The starting design is a 93-residue minibinder that lays its first helix across a mostly helical patch of the target, a stress-response A/B barrel domain-containing protein from Methylomonas. All structures and binding effects described here are predicted, not measured.

Target sequence: MLTPDPIAPSGGSVHHVALVWLKQAGDPAARRQYIELSRPLEHLPGVLSYRLGTPLEVRRERASTALDKGYDVAVSATFADPNALEAFLKNPDYQAVAQQQLRPLVDKYKVYEFAE

Starting design: NGGGGGGDEEEEEEAIKFFKSINMMLSIRVKMMLEQGASEEELYALYEEKVKMMRYYFKNKLPGLSEKMQNELIRLLKEELERLIEEHKKEKQ

A model of the two together, with the target as the first chain:
């Protein structure tokens, strides 16, 4: 009988992943601007983790058509359950920041949401 | 281990970063609400909501943050609200 592992670190079982294409595609300053304007959203109720990044180069032996590095910013957020994610999306602070600060920078989004 | 004064300064820096986030979100919402004709009562209710967020954050994430620093940041948030209200009144004159 092995001792049980500790409880996993906090991180939700519901995931919201957004890939963002900016109007100023590939521009490092535009990427930084989006990230910094988005970062305050990590503090909204229900958000368990909120990660922001830019495309990563990883050496591969073979090219892959499945690899899409065309986006500018990735957002990965977690929540305890679907109700928490829904509340986040309806949160007036989220909506105001998204409408007034983020959308003007954005060409398009692709959003993937899943449960564990 | 907080390690002398360095730990306290790190909590203050984090508190200021958090405050800037709340202040930005408040400012955006207040500007929108003023354009839509919101009452001052509604604006101060929003401010109180943000104060509750700040108190919760300080209690749970920055337990070593002095009460003086907490009160100062809360006061600055109120000053931002009042500045925006006054600015809006001047634009209407």
């Amino acid at each position: 009988m092995l001792t049980p592992d500790p409880i996993a670190p906090s991180g939700g079982s519901v995931h919201h992943v957004a890939l963002v294409w900016l109007k100023q595609a590939g521009d490092p300053a535009a990427r930084r601007q989006y990230i910094e304007l988005s970062r305050p959203l990590e503090h909204l109720p229900g958000v368990l983790s909120y990660r922001l990044g830019t495309p990563l180069e990883v050496r591969r032996e073979r090219a892959s058509t499945a690899l899409d590095k065309g986006y500018d910013v990735a957002v990965s957020a977690t929540f305890a359950d679907p109700n928490a994610l829904e509340a986040f999306l309806k949160n007036p602070d989220y909506q105001a920041v998204a409408q007034q600060q983020l959308r003007p920078l954005v060409d398009k989004y692709k959003v993937y949401e899943f449960a564990e | 281990n907080g390690g002398g004064g360095g730990g306290d300064e790190e909590e203050e820096e984090e508190a200021i970063k958090f405050f800037k986030s709340i202040n930005m979100m408040l400012s955006i919402r207040v500007k929108m609400m003023l354009e839509q004709g919101a009452s001052e009562e509604e604006l101060y209710a929003l401010y109180e909501e943000k104060v509750k967020m700040m108190r919760y954050y300080f209690k749970n994430k920055l337990p070593g943050l002095s009460e003086k620093m907490q009160n100062e940041l809360i006061r600055l948030l109120k000053e931002e609200l009042e500045r925006l209200i006054e600015e809006h009144k001047k634009e209407k004159q």

Along the binder's first helix, Phe18 meets target His43, Ser21 rests on Pro40, and Met24 and Met25 cover target Leu37, Pro40, Leu44, Asp93 and Val97. Binder Ile28 and Met32 lie against target Ala96 and Gln100. Binder Arg29 forms a salt bridge with target Asp93, as does Lys50 from the second helix, which also sets Tyr57 against target His43.

Each step makes substitutions in the reference, the best-ranked binder so far.

## Step 1: M25Y and I28D

M25Y replaces a methionine touching target Leu44 and Asp93, and I28D an isoleucine against Ala96, Gln100 and Gln101. The pair ranks far worse, and the binder cannot be placed reliably. Burying a hydroxyl or a carboxylate may be costly, but their effects are not separated.

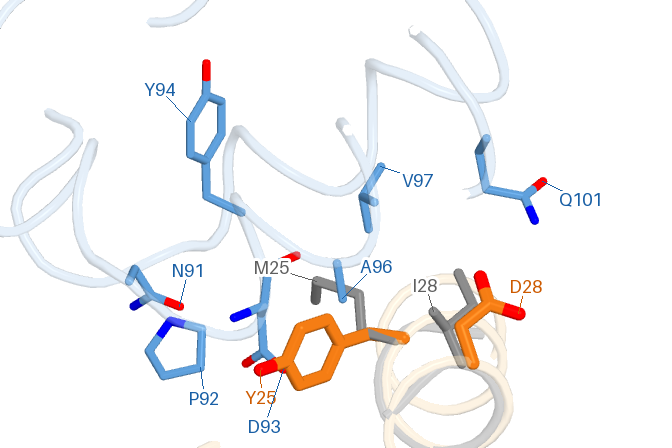
M25Y and I28D overlaid on the reference pose near target Asp93, Ala96 and Val97, with old side chains gray, new ones orange and target residues blue. The close-ups each come from a single predicted structure, whose polar contacts are dashed; only those that persist from model to model count as bonds in the text.

## Step 2: R29I and K50Y

R29I and K50Y exchange both salt-bridge partners of target Asp93; the arginine also touches Pro92 and Ala96. This variant ranks far worse. No dependable pose emerges, plausibly because Asp93 is left without a countercharge.

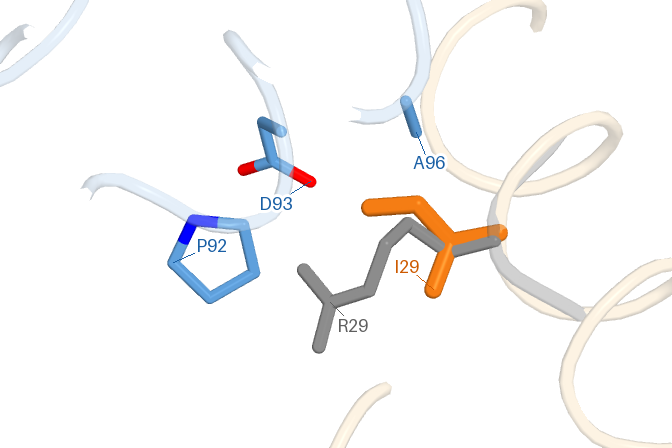
R29I overlaid on the reference pose beside target Pro92, Asp93 and Ala96.

## Step 3: F18W

F18W enlarges the ring resting on target His43. It ranks worse. Tryptophan keeps that contact, while target Val97 trades binder Met24 for Met25, suggesting that the larger ring nudges the helix.

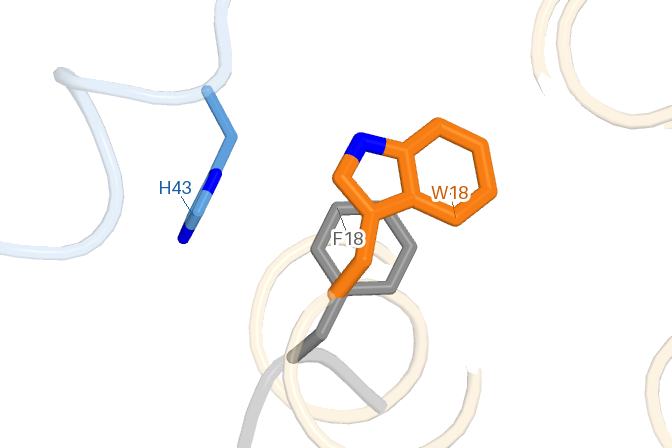
F18W beside target His43.

## Step 4: F18Y and I28V

F18Y adds a hydroxyl to the ring on target His43, and I28V trims the side chain against Ala96, Gln100 and Gln101. Together they rank better, and both carry forward. Each keeps its partners, while binder Ser21 gains a hydrogen bond to target His43 and binder Arg29 settles against Asp93. The helix may seat more snugly, though neither substitution can be credited alone.

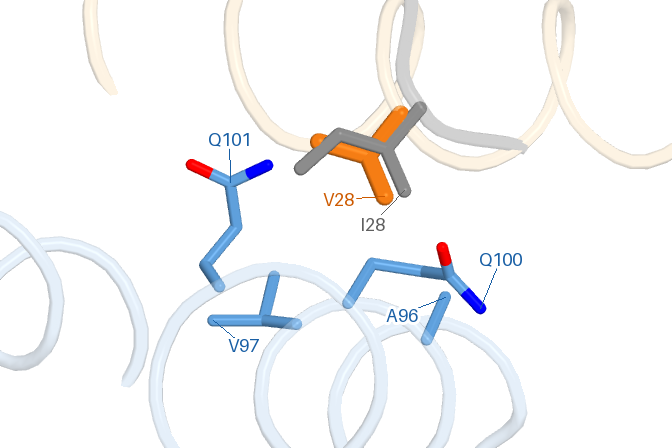
I28V among target Ala96, Val97, Gln100 and Gln101.

## Step 5: S21M and M25N

S21M replaces the serine that touches target Pro40 and hydrogen-bonds to His43; M25N replaces the methionine over Pro40, Leu44 and Asp93. The result ranks far worse, with an uncertain pose. Losing the hydroxyl and putting an amide on nonpolar surface could both contribute.

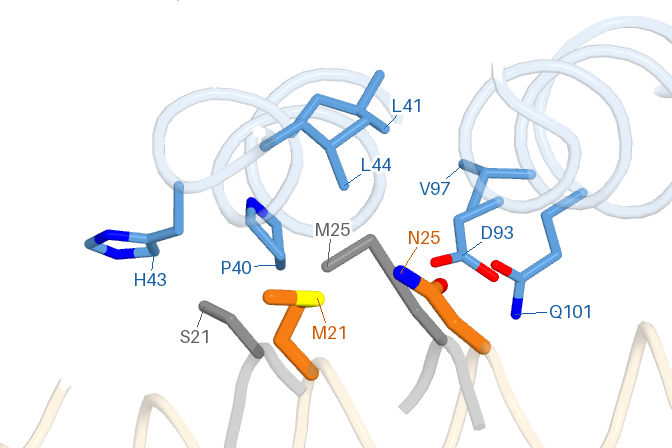
S21M and M25N near target Pro40, His43, Leu44 and Asp93.

## Step 6: E14R and S21Y

E14R reverses a charge that grazes target His43, while S21Y puts a ring in place of the serine on Pro40 and His43. The design ranks worse. Binder Arg14 finds no lasting partner, and Tyr21 reaches target Arg39 but lacks the serine's hydrogen bond. That loss may matter, as may repulsion from binder Glu49, now near target Asp93.

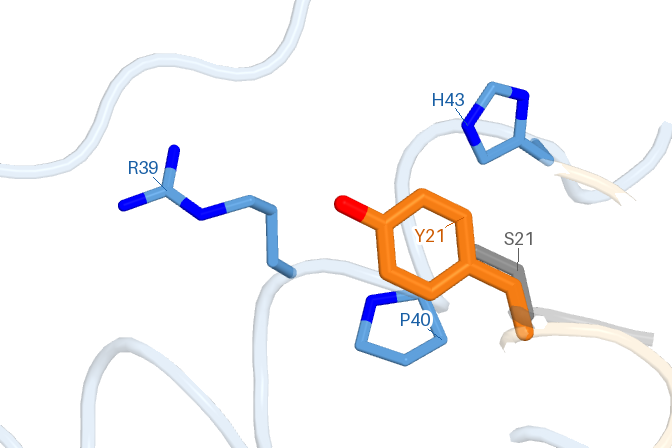
S21Y with target Arg39, Pro40 and His43.

## Step 7: M32K and Y57I

M32K alters the residue covering target Ala96 and Gln100, and Y57I the one against His43. This combination ranks far worse. The lysine only brushes Gln100 and the isoleucine has no stable contact, so lost packing at both ends of the site is a likely cause.

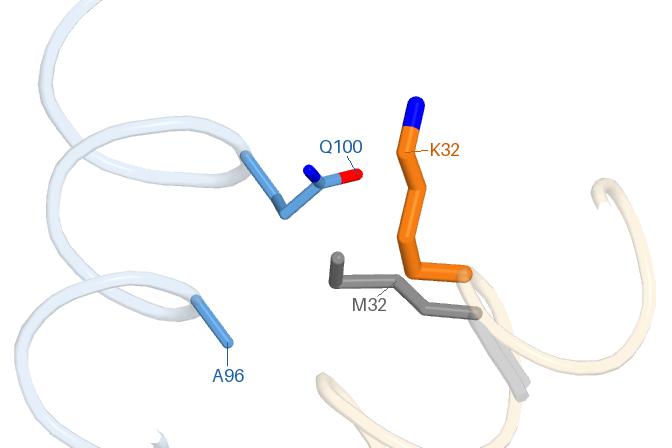
M32K beside target Ala96 and Gln100.

## Step 8: K50I

K50I swaps the lysine paired with target Asp93 for a nonpolar residue. On its own it ranks far worse, leaving no trustworthy pose. Binder Arg29 apparently cannot compensate for the missing salt bridge.

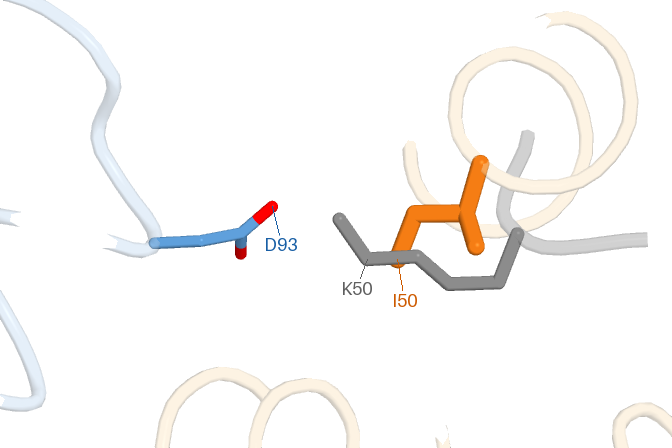
K50I near target Asp93.

## Step 9: E14A

E14A shortens the glutamate skimming target His43. The ranking is essentially unchanged, and the reference stays. Alanine makes no persistent contact, and binder Ser21 loses its hold on His43, which suggests that the serine's hydrogen bond is dispensable here.

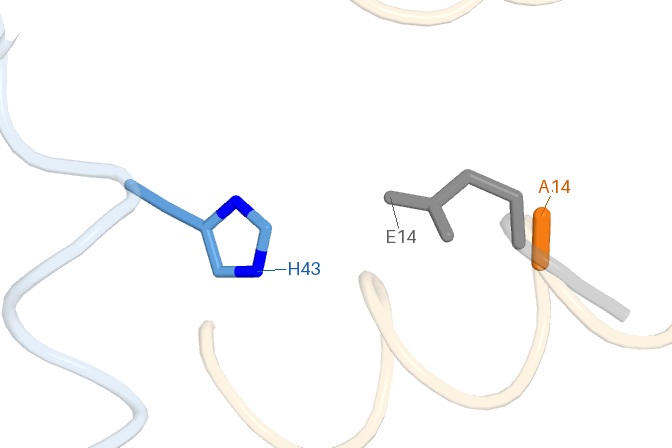
E14A near target His43.

## Step 10: I22M and M53Q

I22M changes a residue with no regular target partner, and M53Q one that leans on target Pro45. The pair ranks better and becomes the reference. Binder Met22 still has no such partner, Gln53 lightly touches target Asp93, and binder Met25 now reaches Val97. An indirect adjustment of packing is possible, but the contacts do not clearly explain the gain.

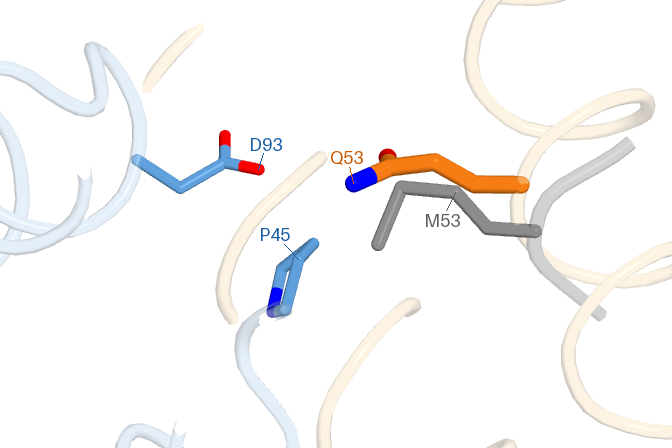
M53Q with target Pro45 and Asp93.

## Step 11: M25Q

M25Q puts an amide where methionine contacts target Pro40, Leu44, Asp93 and Val97. It ranks far worse. Glutamine hydrogen-bonds to the Pro40 backbone but keeps only the Leu44 packing, and binder Arg29 sits less closely on Asp93. The new bond seems poor compensation for lost hydrophobic contact.

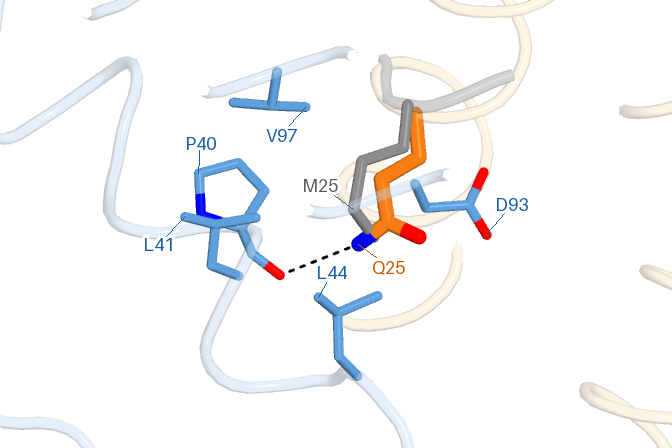
M25Q amid target Pro40, Leu41, Leu44, Asp93 and Val97.

## Step 12: M25F

M25F gives an aromatic ring to the same position, facing target Pro40, Leu44, Asp93 and Val97. This substitution ranks better and is kept. Phenylalanine retains those partners and adds Leu41, although binder Met24 leaves Pro40. A rigid nonpolar ring probably fills this hydrophobic hollow more completely.

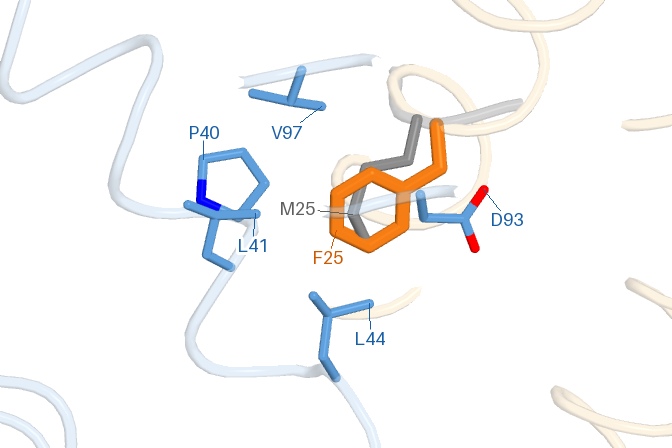
M25F amid target Pro40, Leu41, Leu44, Asp93 and Val97.

## Step 13: E14D and V28K

E14D shortens a glutamate that by now hydrogen-bonds to target His43; V28K replaces the valine on Ala96, Gln100 and Gln101. The variant ranks worse. The aspartate loses His43, the lysine loses Gln100, and packing shifts at binder Met24, Arg29 and Met32. A long charged side chain may unsettle the helix, though the lost hydrogen bond could also count.

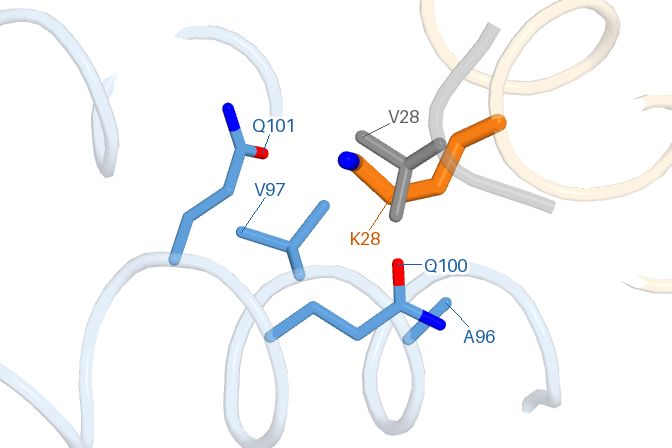
V28K among target Ala96, Val97, Gln100 and Gln101.

## Step 14: E14V and R29F

E14V replaces the glutamate bonded to target His43, and R29F the arginine that touches Pro92 and pairs with Asp93. These rank far worse, with no reliable placement. The missing salt bridge is the likelier cause, since alanine is tolerated at binder position 14 in step 9.

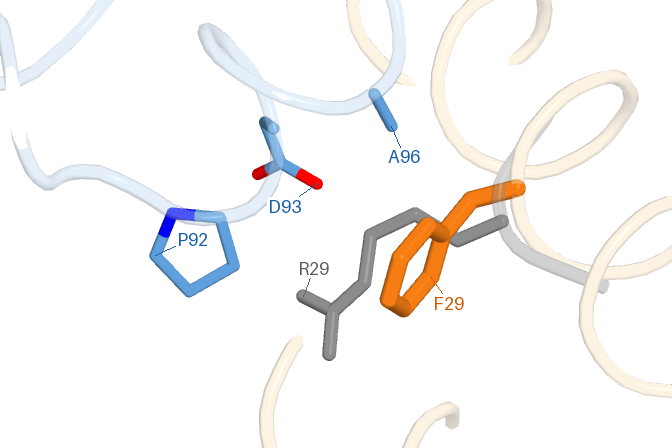
R29F overlaid on the reference pose beside target Pro92, Asp93 and Ala96.

## Step 15: Y18F and Y57F

Y18F and Y57F remove hydroxyls from rings that respectively rest on and graze target His43. The design ranks about level with the reference and is not adopted. Binder Phe18 keeps the contact, while Phe57 has no consistent one. Neither hydroxyl appears important.

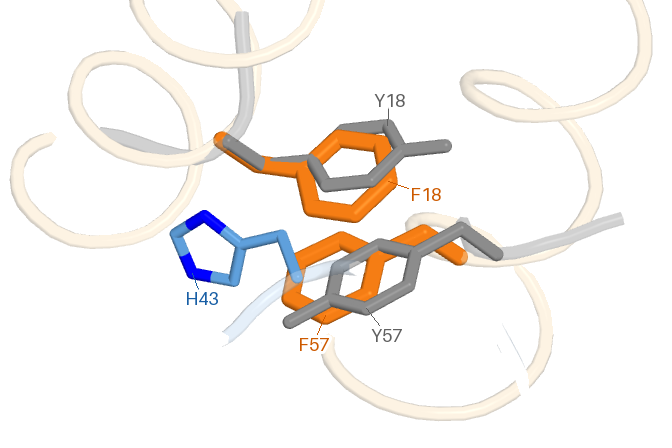
Y18F and Y57F near target His43.

## Step 16: R29Y and Y57T

R29Y replaces the arginine on target Pro92 and Asp93, and Y57T the tyrosine at the edge of His43. The pair ranks far worse. Binder Tyr29 lies against target Pro92 and Ala96, Thr57 makes no lasting contact, and binder Met32 loses its packing. Again, an uncharged residue seems unable to stand in for the salt bridge.

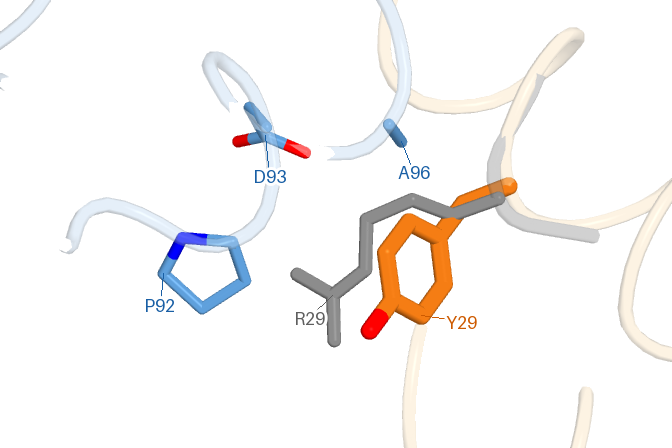
R29Y beside target Pro92, Asp93 and Ala96.

## Step 17: Y18T

Y18T exchanges the ring on target His43 for a small branched side chain. It ranks worse. Threonine hardly reaches the histidine, and binder Glu14 comes close to target Glu42. Lost ring packing and charge repulsion may both contribute.

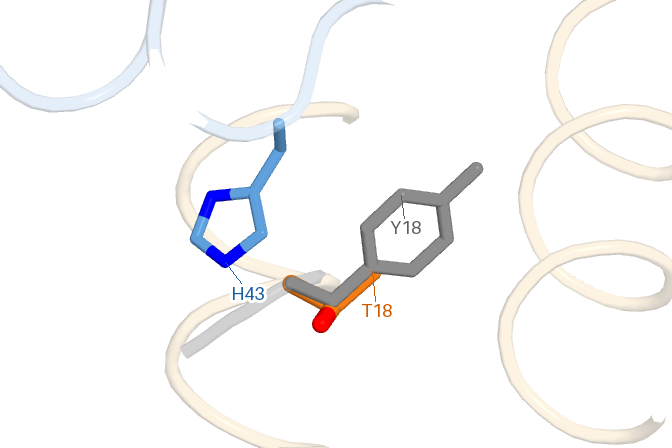
Y18T beside target His43.

## The final design

The best design comes from step 12 and carries F18Y, I22M, M25F, I28V and M53Q. It ranks far better than the start, and its interface is predicted with confidence.

Final sequence: NGGGGGGDEEEEEEAIKYFKSMNMFLSVRVKMMLEQGASEEELYALYEEKVKQMRYYFKNKLPGLSEKMQNELIRLLKEELERLIEEHKKEKQ

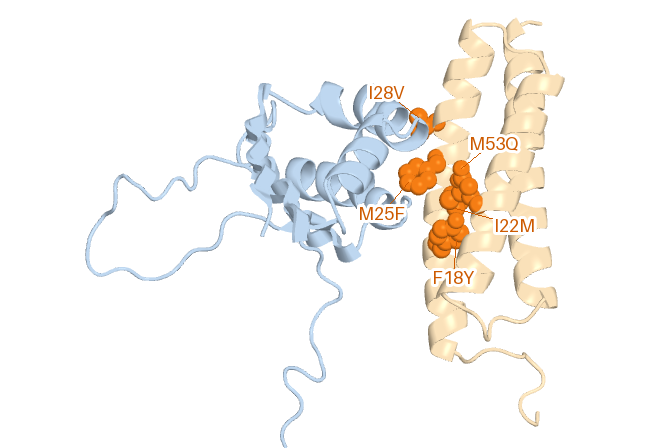
The final complex, with the target pale blue, the binder pale orange and side chains that differ from the start as orange spheres.

## What this target wants

The predictions favor a hydrophobic center flanked by positive charge. Binder position 25 does best with phenylalanine against target Pro40, Leu41, Leu44 and Val97, while binder Arg29 and Lys50 both pair with target Asp93. At binder position 18, a single aromatic ring suits target His43 better than tryptophan or threonine.

Evidence from paired substitutions is less direct, but favors a small residue at binder position 21, a compact nonpolar one at 28 and methionine at 32. Binder Met24 also packs into the interface but is never varied. The predictions argue against polar amides at 25, charges at 28 or 32, and removing either positive charge beside target Asp93.